The target was the tRNA-specific adenosine deaminase of Aquifex aeolicus.

Target sequence: MGKEYFLKVALREAKRAFEKGEVPVGAIIVKEGEIISKAHNSVEELKDPTAHAEMLAIKEACRRLNTKYLEGCELYVTLEPCIMCSYALVLSRIEKVIFSALDKKHGGVVSVFNILDEPTLNHRVKWEYYPLEEASELLSEFFKKLRNNII

Starting nanobody binder, numbered sequentially: QVQLQESGGGLVQPGGSLRLSCAASGFTFSDYSMNWVRQAPGEGREWVSSIRLVRDRTYYADSVKGRFTIARDNVKNTLYLLMDSLKSDDTAVYYCARTNSGRYYDISTFSSWGQGTQVTVSS

This is the structural model for those sequences.
């Protein structure tokens, strides 16, 4: 299974968030080619400003693997992680994050901050930007509808 | 097809200045970090400078810090390296390169490269 396959699975989670009126971000965690967890943004549903797709996917993966560290795991997410989620990847010791859209306003990996490249961190999370137009389009559609009070 | 083409190299006296350009095409230039790398005769490649998506995030090798300035023009899809106070040790072929992944100073992660432009600093 290639990167695009896993990003498309994460995109399906993002579409579920969209249908619920959530910011349409989806995330999956993969270990040795097997999907361990899937999640989508749930801030409004859970009344929790930290309930980002990445945070929920990490929590579920740790539960399923019965561990606090996700060594050997990769995270596939439809939007560039923010500062909070970028550091959560470090804490969880995830090996790599792959993201398919940039967050020009809040992105913690490449756009606004470079959290994962900070040399003083105790764990090095690799990252890759793999653009998918559909992910960016879904986000744009959501915020257009939000501005027009449709959702 | 990703294409990168450097220009602006040449012969300059020590203490002089040059501006290198790298014309980019075949990708959305504004969505990628960009880099300058140099290779002196008989030596390996040396990372020189990087510019991130946020234009105020620039990085420099210690050997060039304070003398070189990296800049980008996302309208013209062009990367620049402004080189001041040039020294003979700056003599090298200068390459621009695109980053898809990894760390800004790790040239092994750079994904696409230009053909290079020669800079010679000679007294």
């Amino acid at each position: 299974m290639g990167k695009e396959y896993f990003l498309k699975v994460a995109l399906r989670e993002a579409k579920r968030a969209f249908e619920k009126g959530e910011v349409p971000v989806g995330a999956i965690i993969v270990k040795e080619g097997e999907i361990i967890s899937k999640a989508h943004n749930s801030v409004e549903e859970l009344k929790d400003p930290t309930a980002h797709a990445e945070m929920l996917a990490i929590k579920e993966a740790c539960r399923r693997l019965n561990t606090k560290y996700l060594e050997g795991c990769e995270l596939y997410v439809t939007l560039e992680p923010c500062i909070m989620c970028s550091y959560a990847l470090v804490l969880s010791r995830i090996e790599k994050v792959i993201f398919s859209a940039l967050d020009k306003k809040h992105g913690g990996v490449v756009s606004v901050f470079n959290i994962l490249d900070e040399p003083t961190l105790n764990h090095r999370v690799k990252w890759e930007y793999y653009p998918l137009e559909e992910a960016s389009e879904l986000l744009s559609e959501f915020f257009k509808k939000l501005r027009n009070n449709i959702i | 097809q990703v294409q990168l083409q450097e220009s602006g190299g040449g012969l300059v006296q020590p203490g002089g200045s040059l501006r290198l350009s790298c014309a980019a095409s075949g990708f959305t230039f504004s969505d990628y970090s960009m880099n300058w790398v140099r290779q002196a005769p008989g030596e390996g490649r040396e990372w020189v400078s990087s510019i991130r998506l946020v234009r105020d995030r620039t990085y420099y090798a210690d050997s060039v810090k304070g003398r070189f300035t990296i800049a980008r023009d996302n309208v013209k899809n062009t990367l620049y390296l402004l080189m001041d106070s040039l020294k003979s040790d700056d003599t090298a072929v200068y390459y621009c390169a695109r980053t898809n992944s990894g760390r800004y100073y790790d040239i092994s992660t750079f994904s696409s490269w230009g053909q290079g432009t020669q800079v010679t600093v000679s007294s």

Nothing was measured in the lab; every structure and outcome was a computational prediction.

## Round 1: T99W

If the binder took on T99W, in CDR3, its engagement with the target was predicted to suffer. Neither the starting design nor the variant could be placed reliably on the target, so no contacts explained the result. Threonine stayed.

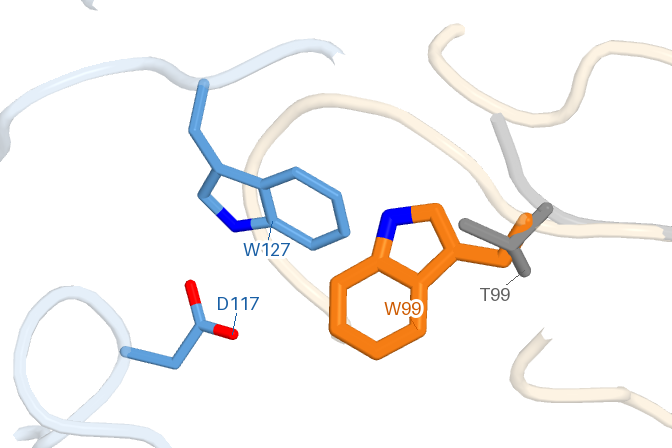
T99W near target D117 and W127, with the old side chain in gray, the new one in orange and target residues in blue. Throughout, dashed lines are the polar contacts of just the one model drawn; the text goes by what most predictions agree on, which may be fewer bonds.

## Round 2: S101V

Our calculations indicated that S101V, also in CDR3, disfavored complex formation. Valine replaced a small hydroxyl side chain with a branched, nonpolar one, but the binder's position was uncertain both before and after. The substitution was dropped.

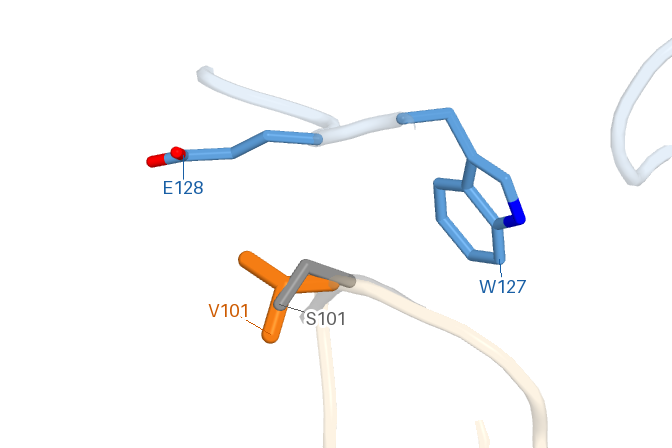
S101V beside target W127 and E128.

## Round 3: R103H

As for R103H, the binder was expected to end up binding worse. This CDR3 substitution exchanged a long, positive side chain for a shorter, mostly neutral ring. With no dependable structure of either complex, the cause stayed unknown, and the starting sequence remained the working design.

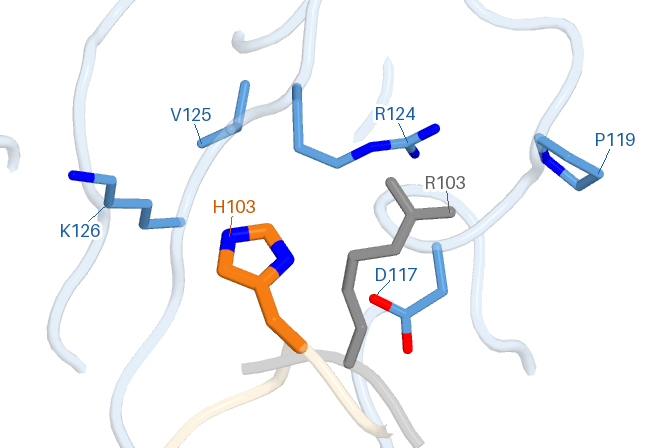
R103H with target D117, P119, R124, V125 and K126.

## Round 4: S101Y

The modelled interface with S101Y was poorer than that of the working design. Like valine, tyrosine added bulk at this CDR3 position, hinting that a small residue suited it, although there were again no trustworthy contacts to inspect. Serine was kept.

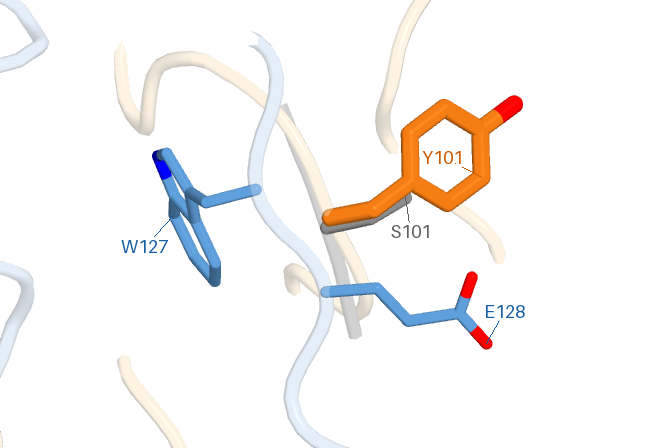
S101Y beside target W127 and E128.

## Round 5: T99Q

When T99Q was introduced into the working design, predicted binding improved. The binder could now be placed on the target, yet Q99 made no consistent contact with it, so no direct interaction explained the gain. The longer, polar side chain may have helped CDR3 adopt a suitable shape. T99Q was carried forward.

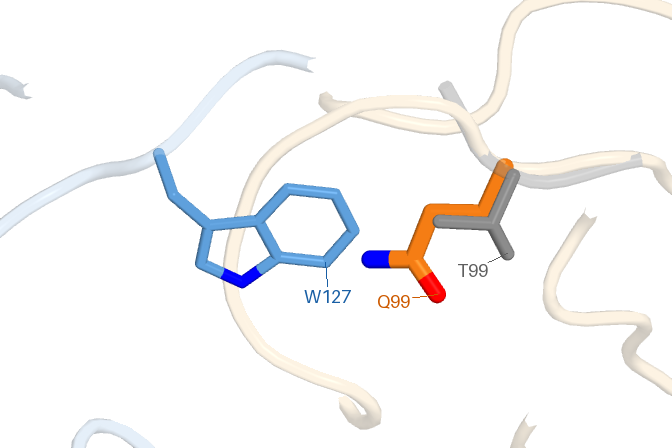
T99Q near target W127.

## Round 6: S33I/R52N/R103H

Following S33I/R52N/R103H, the complex showed improved binding in the calculations, and all three substitutions entered the working design.

In CDR1, S33 had only grazed target W127, whereas I33 packed against target V110 and W127, a nonpolar patch suited to isoleucine. In CDR2, R52 had rested on target N114 and formed a salt bridge with target D117; N52 instead hydrogen-bonded to N114. In CDR3, R103 had lain against target R124, bringing two positive charges together. H103 kept that packing without the likely repulsion, and both packed against and hydrogen-bonded to target D117.

Elsewhere, binder L53 gained packing on target K104, binder Y59 gained a hydrogen bond to target N114, and binder R57 shifted its packing from target N114 to F113. Binder G102 lost a backbone hydrogen bond to target W127. No single substitution could be credited, and since R103H alone had fared worse, its value probably depended on the surrounding sequence.

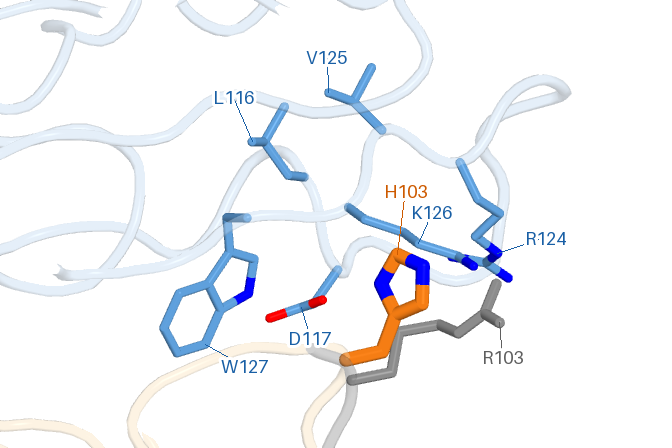
R103H among target L116, D117 and R124 through W127.

## Round 7: S30D/V54N/S101G

If the binder took on S30D/V54N/S101G, its predicted engagement was impaired. Position 30 in CDR1 only brushed target K104, and position 54 in CDR2 only brushed target S111 and V112, both before and after. In CDR3, S101 had packed against target E128, while G101 scarcely reached that residue or target W127.

Binder R57 and Y59 gained a salt bridge and a hydrogen bond, respectively, with target E118, but lost their hydrogen bonds to the target's V112 backbone and N114. Binder L53 also came off target K104. Glycine may have removed useful packing and loosened the loop, though its effect was not isolated. The set was discarded.

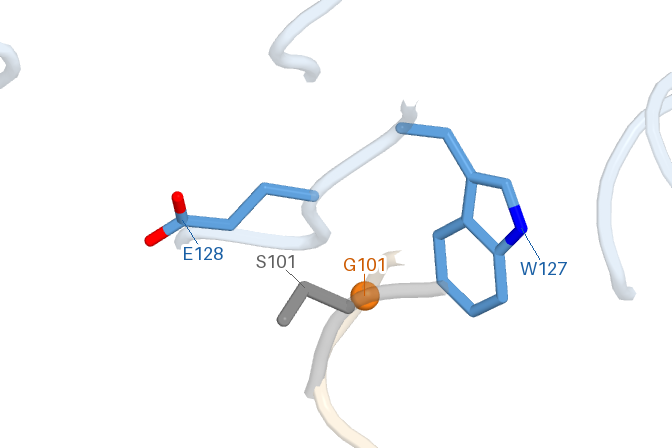
S101G beside target W127 and E128.

## Round 8: T109S

Our calculations indicated that T109S was roughly neutral toward complex formation. Neither residue at this CDR3 position held a lasting contact with the target, so the missing methyl group probably mattered little. A few contacts shifted elsewhere, with binder N52 replacing R57 as a hydrogen-bond partner of the target's V112 backbone. The working design kept T109.

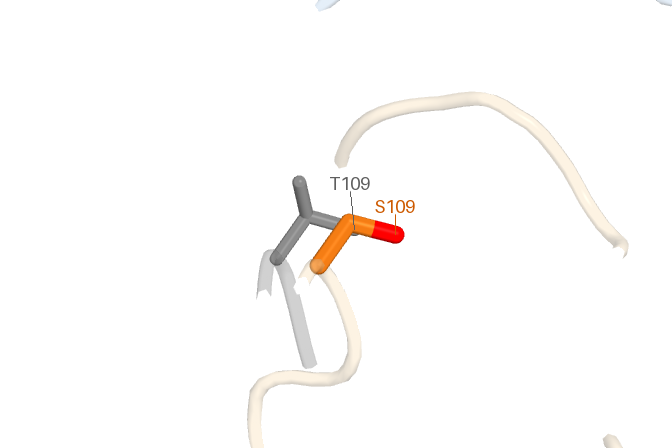
T109S, with no target residue near enough to be drawn.

## Round 9: V54N

As for V54N alone, the binder was predicted to bind about as well as before. V54 had skimmed target S111 and V112, and N54 skimmed only S111, so this edge of CDR2 seemed to tolerate a polar amide. The result suggested that the decline in round 7 came from the other two substitutions or from the combination. Valine stayed.

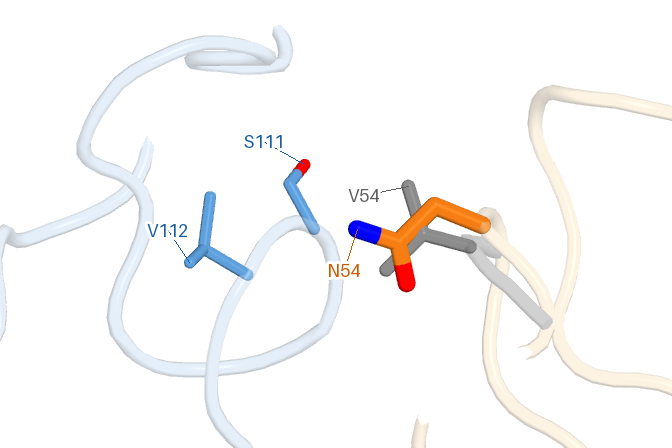
V54N near target S111 and V112.

## Round 10: Q99Y

The computed interface with Q99Y was far worse than that of the working design. By this stage Q99 packed against target W127; with tyrosine there, the binder no longer had a reliable placement. Together with T99W, this suggested that a large aromatic ring fitted poorly at this end of CDR3. Glutamine was retained.

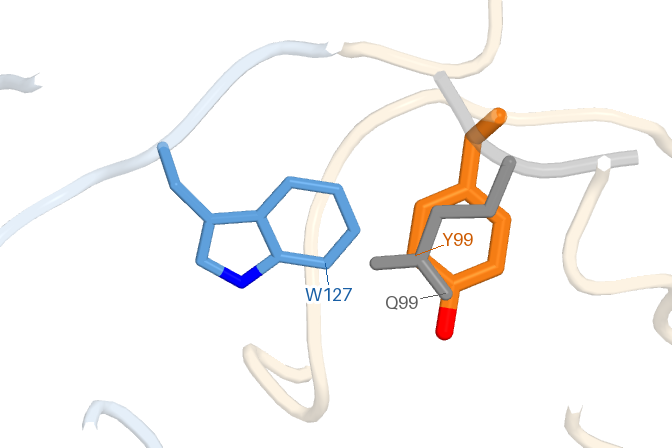
Q99Y near target W127.

## Round 11: N52Q/V54K/G102I

When N52Q/V54K/G102I was introduced, predicted binding declined sharply. In the working design, N52 hydrogen-bonded to target N114, V54 lightly touched target S111 and V112, and G102 had a backbone-to-backbone hydrogen bond with target W127. The variant gave no dependable complex for comparison.

Isoleucine may have crowded the spot where CDR3 met the target strand, but the longer amide at 52 or the new charge at 54 could also have been responsible. None was kept.

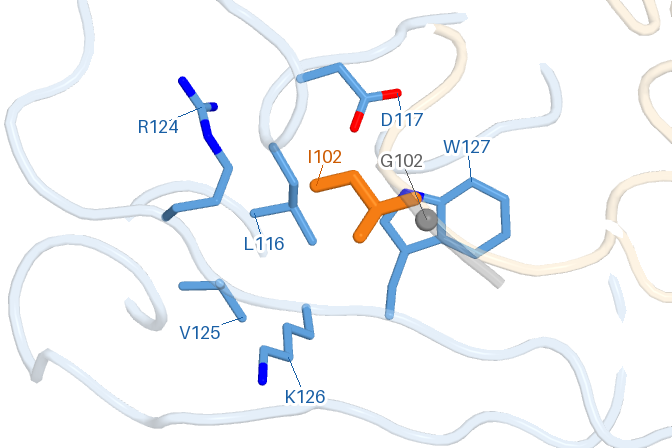
G102I among target L116, D117 and R124 through W127.

## Round 12: L53Q/N100M/G102T

Following L53Q/N100M/G102T, the complex showed greatly impaired binding in the predictions. L53 in CDR2 had nestled against target L102, K104, V110 and S111, while the backbones of N100 and G102 in CDR3 had paired with those of target Y129 and W127. Afterward the binder's position was too uncertain to assign contacts.

Polar glutamine plausibly suited leucine's largely nonpolar site poorly, and branched threonine may have disturbed the backbone pairing, but the three effects could not be separated. The set was rejected.

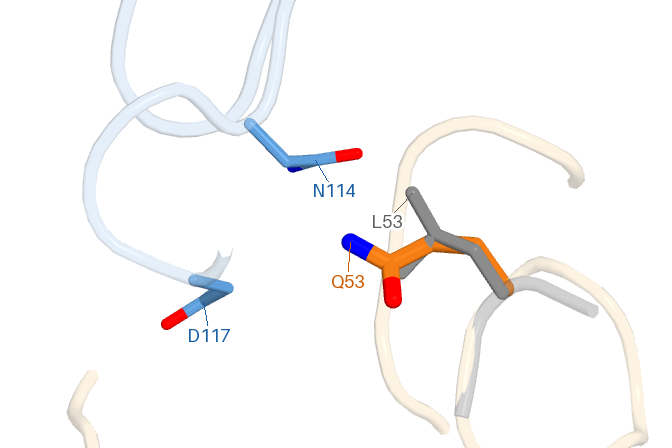
L53Q, with the old binder overlaid on the new pose and target N114 and D117 drawn.

## Round 13: S101F

If the binder took on S101F, its engagement was expected to be far weaker. F101 packed against target E128, as serine had. In CDR2, V54 replaced L53 against target K104, and N52 gained hydrogen bonds to the backbone of target S111 and V112.

These contacts did not account for so large a loss. A bulky, nonpolar ring may have been a poor neighbor for the charged glutamate, consistent with the earlier setbacks for larger residues here. Serine remained.

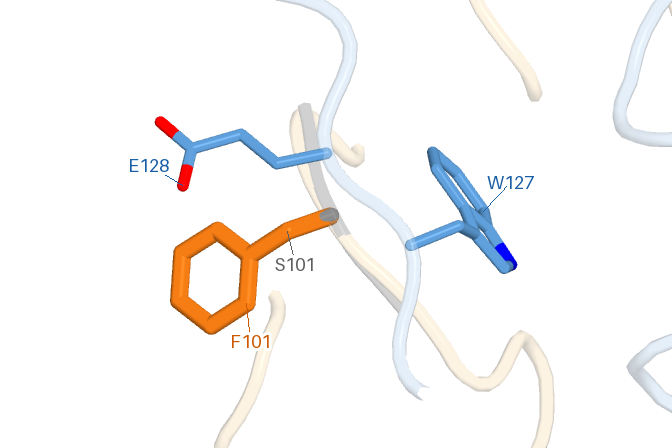
S101F beside target W127 and E128.

## Round 14: R55G

Our calculations indicated that R55G slightly favored complex formation. Neither residue at this CDR2 position touched the target consistently, leaving the small gain unexplained by contacts. Glycine may have eased the loop's turn or removed an unhelpful positive charge. R55G was adopted.

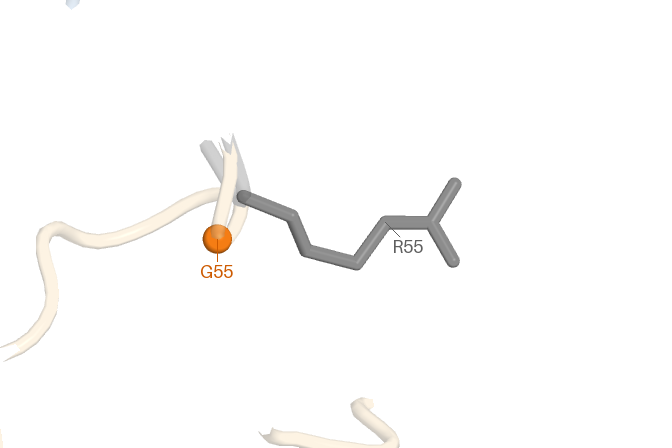
R55G, with no target residue near enough to be drawn.

## Final design

The best design carried S33I/R52N/R55G/T99Q/R103H. Its predicted binding was far better than that of the starting design, with moderate confidence in the modelled interface.

Final sequence: QVQLQESGGGLVQPGGSLRLSCAASGFTFSDYIMNWVRQAPGEGREWVSSINLVGDRTYYADSVKGRFTIARDNVKNTLYLLMDSLKSDDTAVYYCARQNSGHYYDISTFSSWGQGTQVTVSS

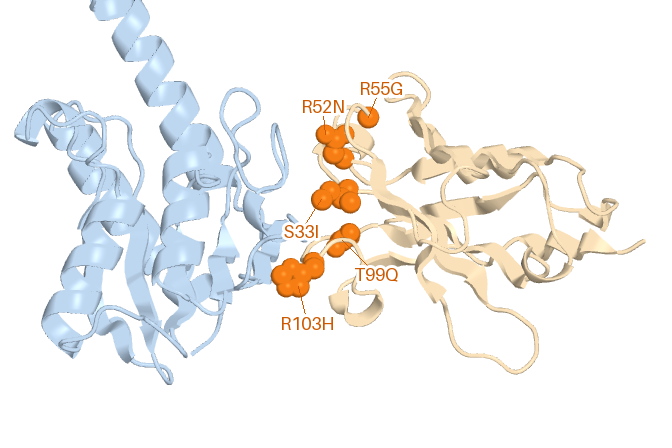
The final complex, with the target in pale blue, the binder in pale orange and side chains that differ from the start as orange spheres.

## What the predictions favored

The predictions favored a CDR3 lying along the target strand from W127 to Y129, held by backbone hydrogen bonds from binder N100 and G102. Glutamine at binder position 99 suited target W127, and a small, polar serine at 101 suited target E128. Further along, the rings of binder H103, Y104 and Y105 covered target D117 and R124, with H103 hydrogen-bonding to the aspartate and Y105 to the arginine.

The other loops supplied aliphatic packing, with binder I33 on target V110 and W127, and binder L53 on target V110 and S111. Around these, binder D31 formed a salt bridge with target K104, and binder Y32 lay against target Y129. Binder R57 hydrogen-bonded to the target's V112 backbone and packed on its F113, while binder Y59 hydrogen-bonded to target N114. These four outer binder positions were never varied, so their preferences rested on modelled contacts alone.

The calculations tolerated asparagine at binder position 54 and serine at 109, and slightly preferred glycine at 55. They argued against aromatic residues at 99 and against the larger side chains tried at 101. Less certainly, since the evidence came from combined substitutions, they also argued against glycine at 101, a polar replacement for L53, and a branched side chain in place of G102.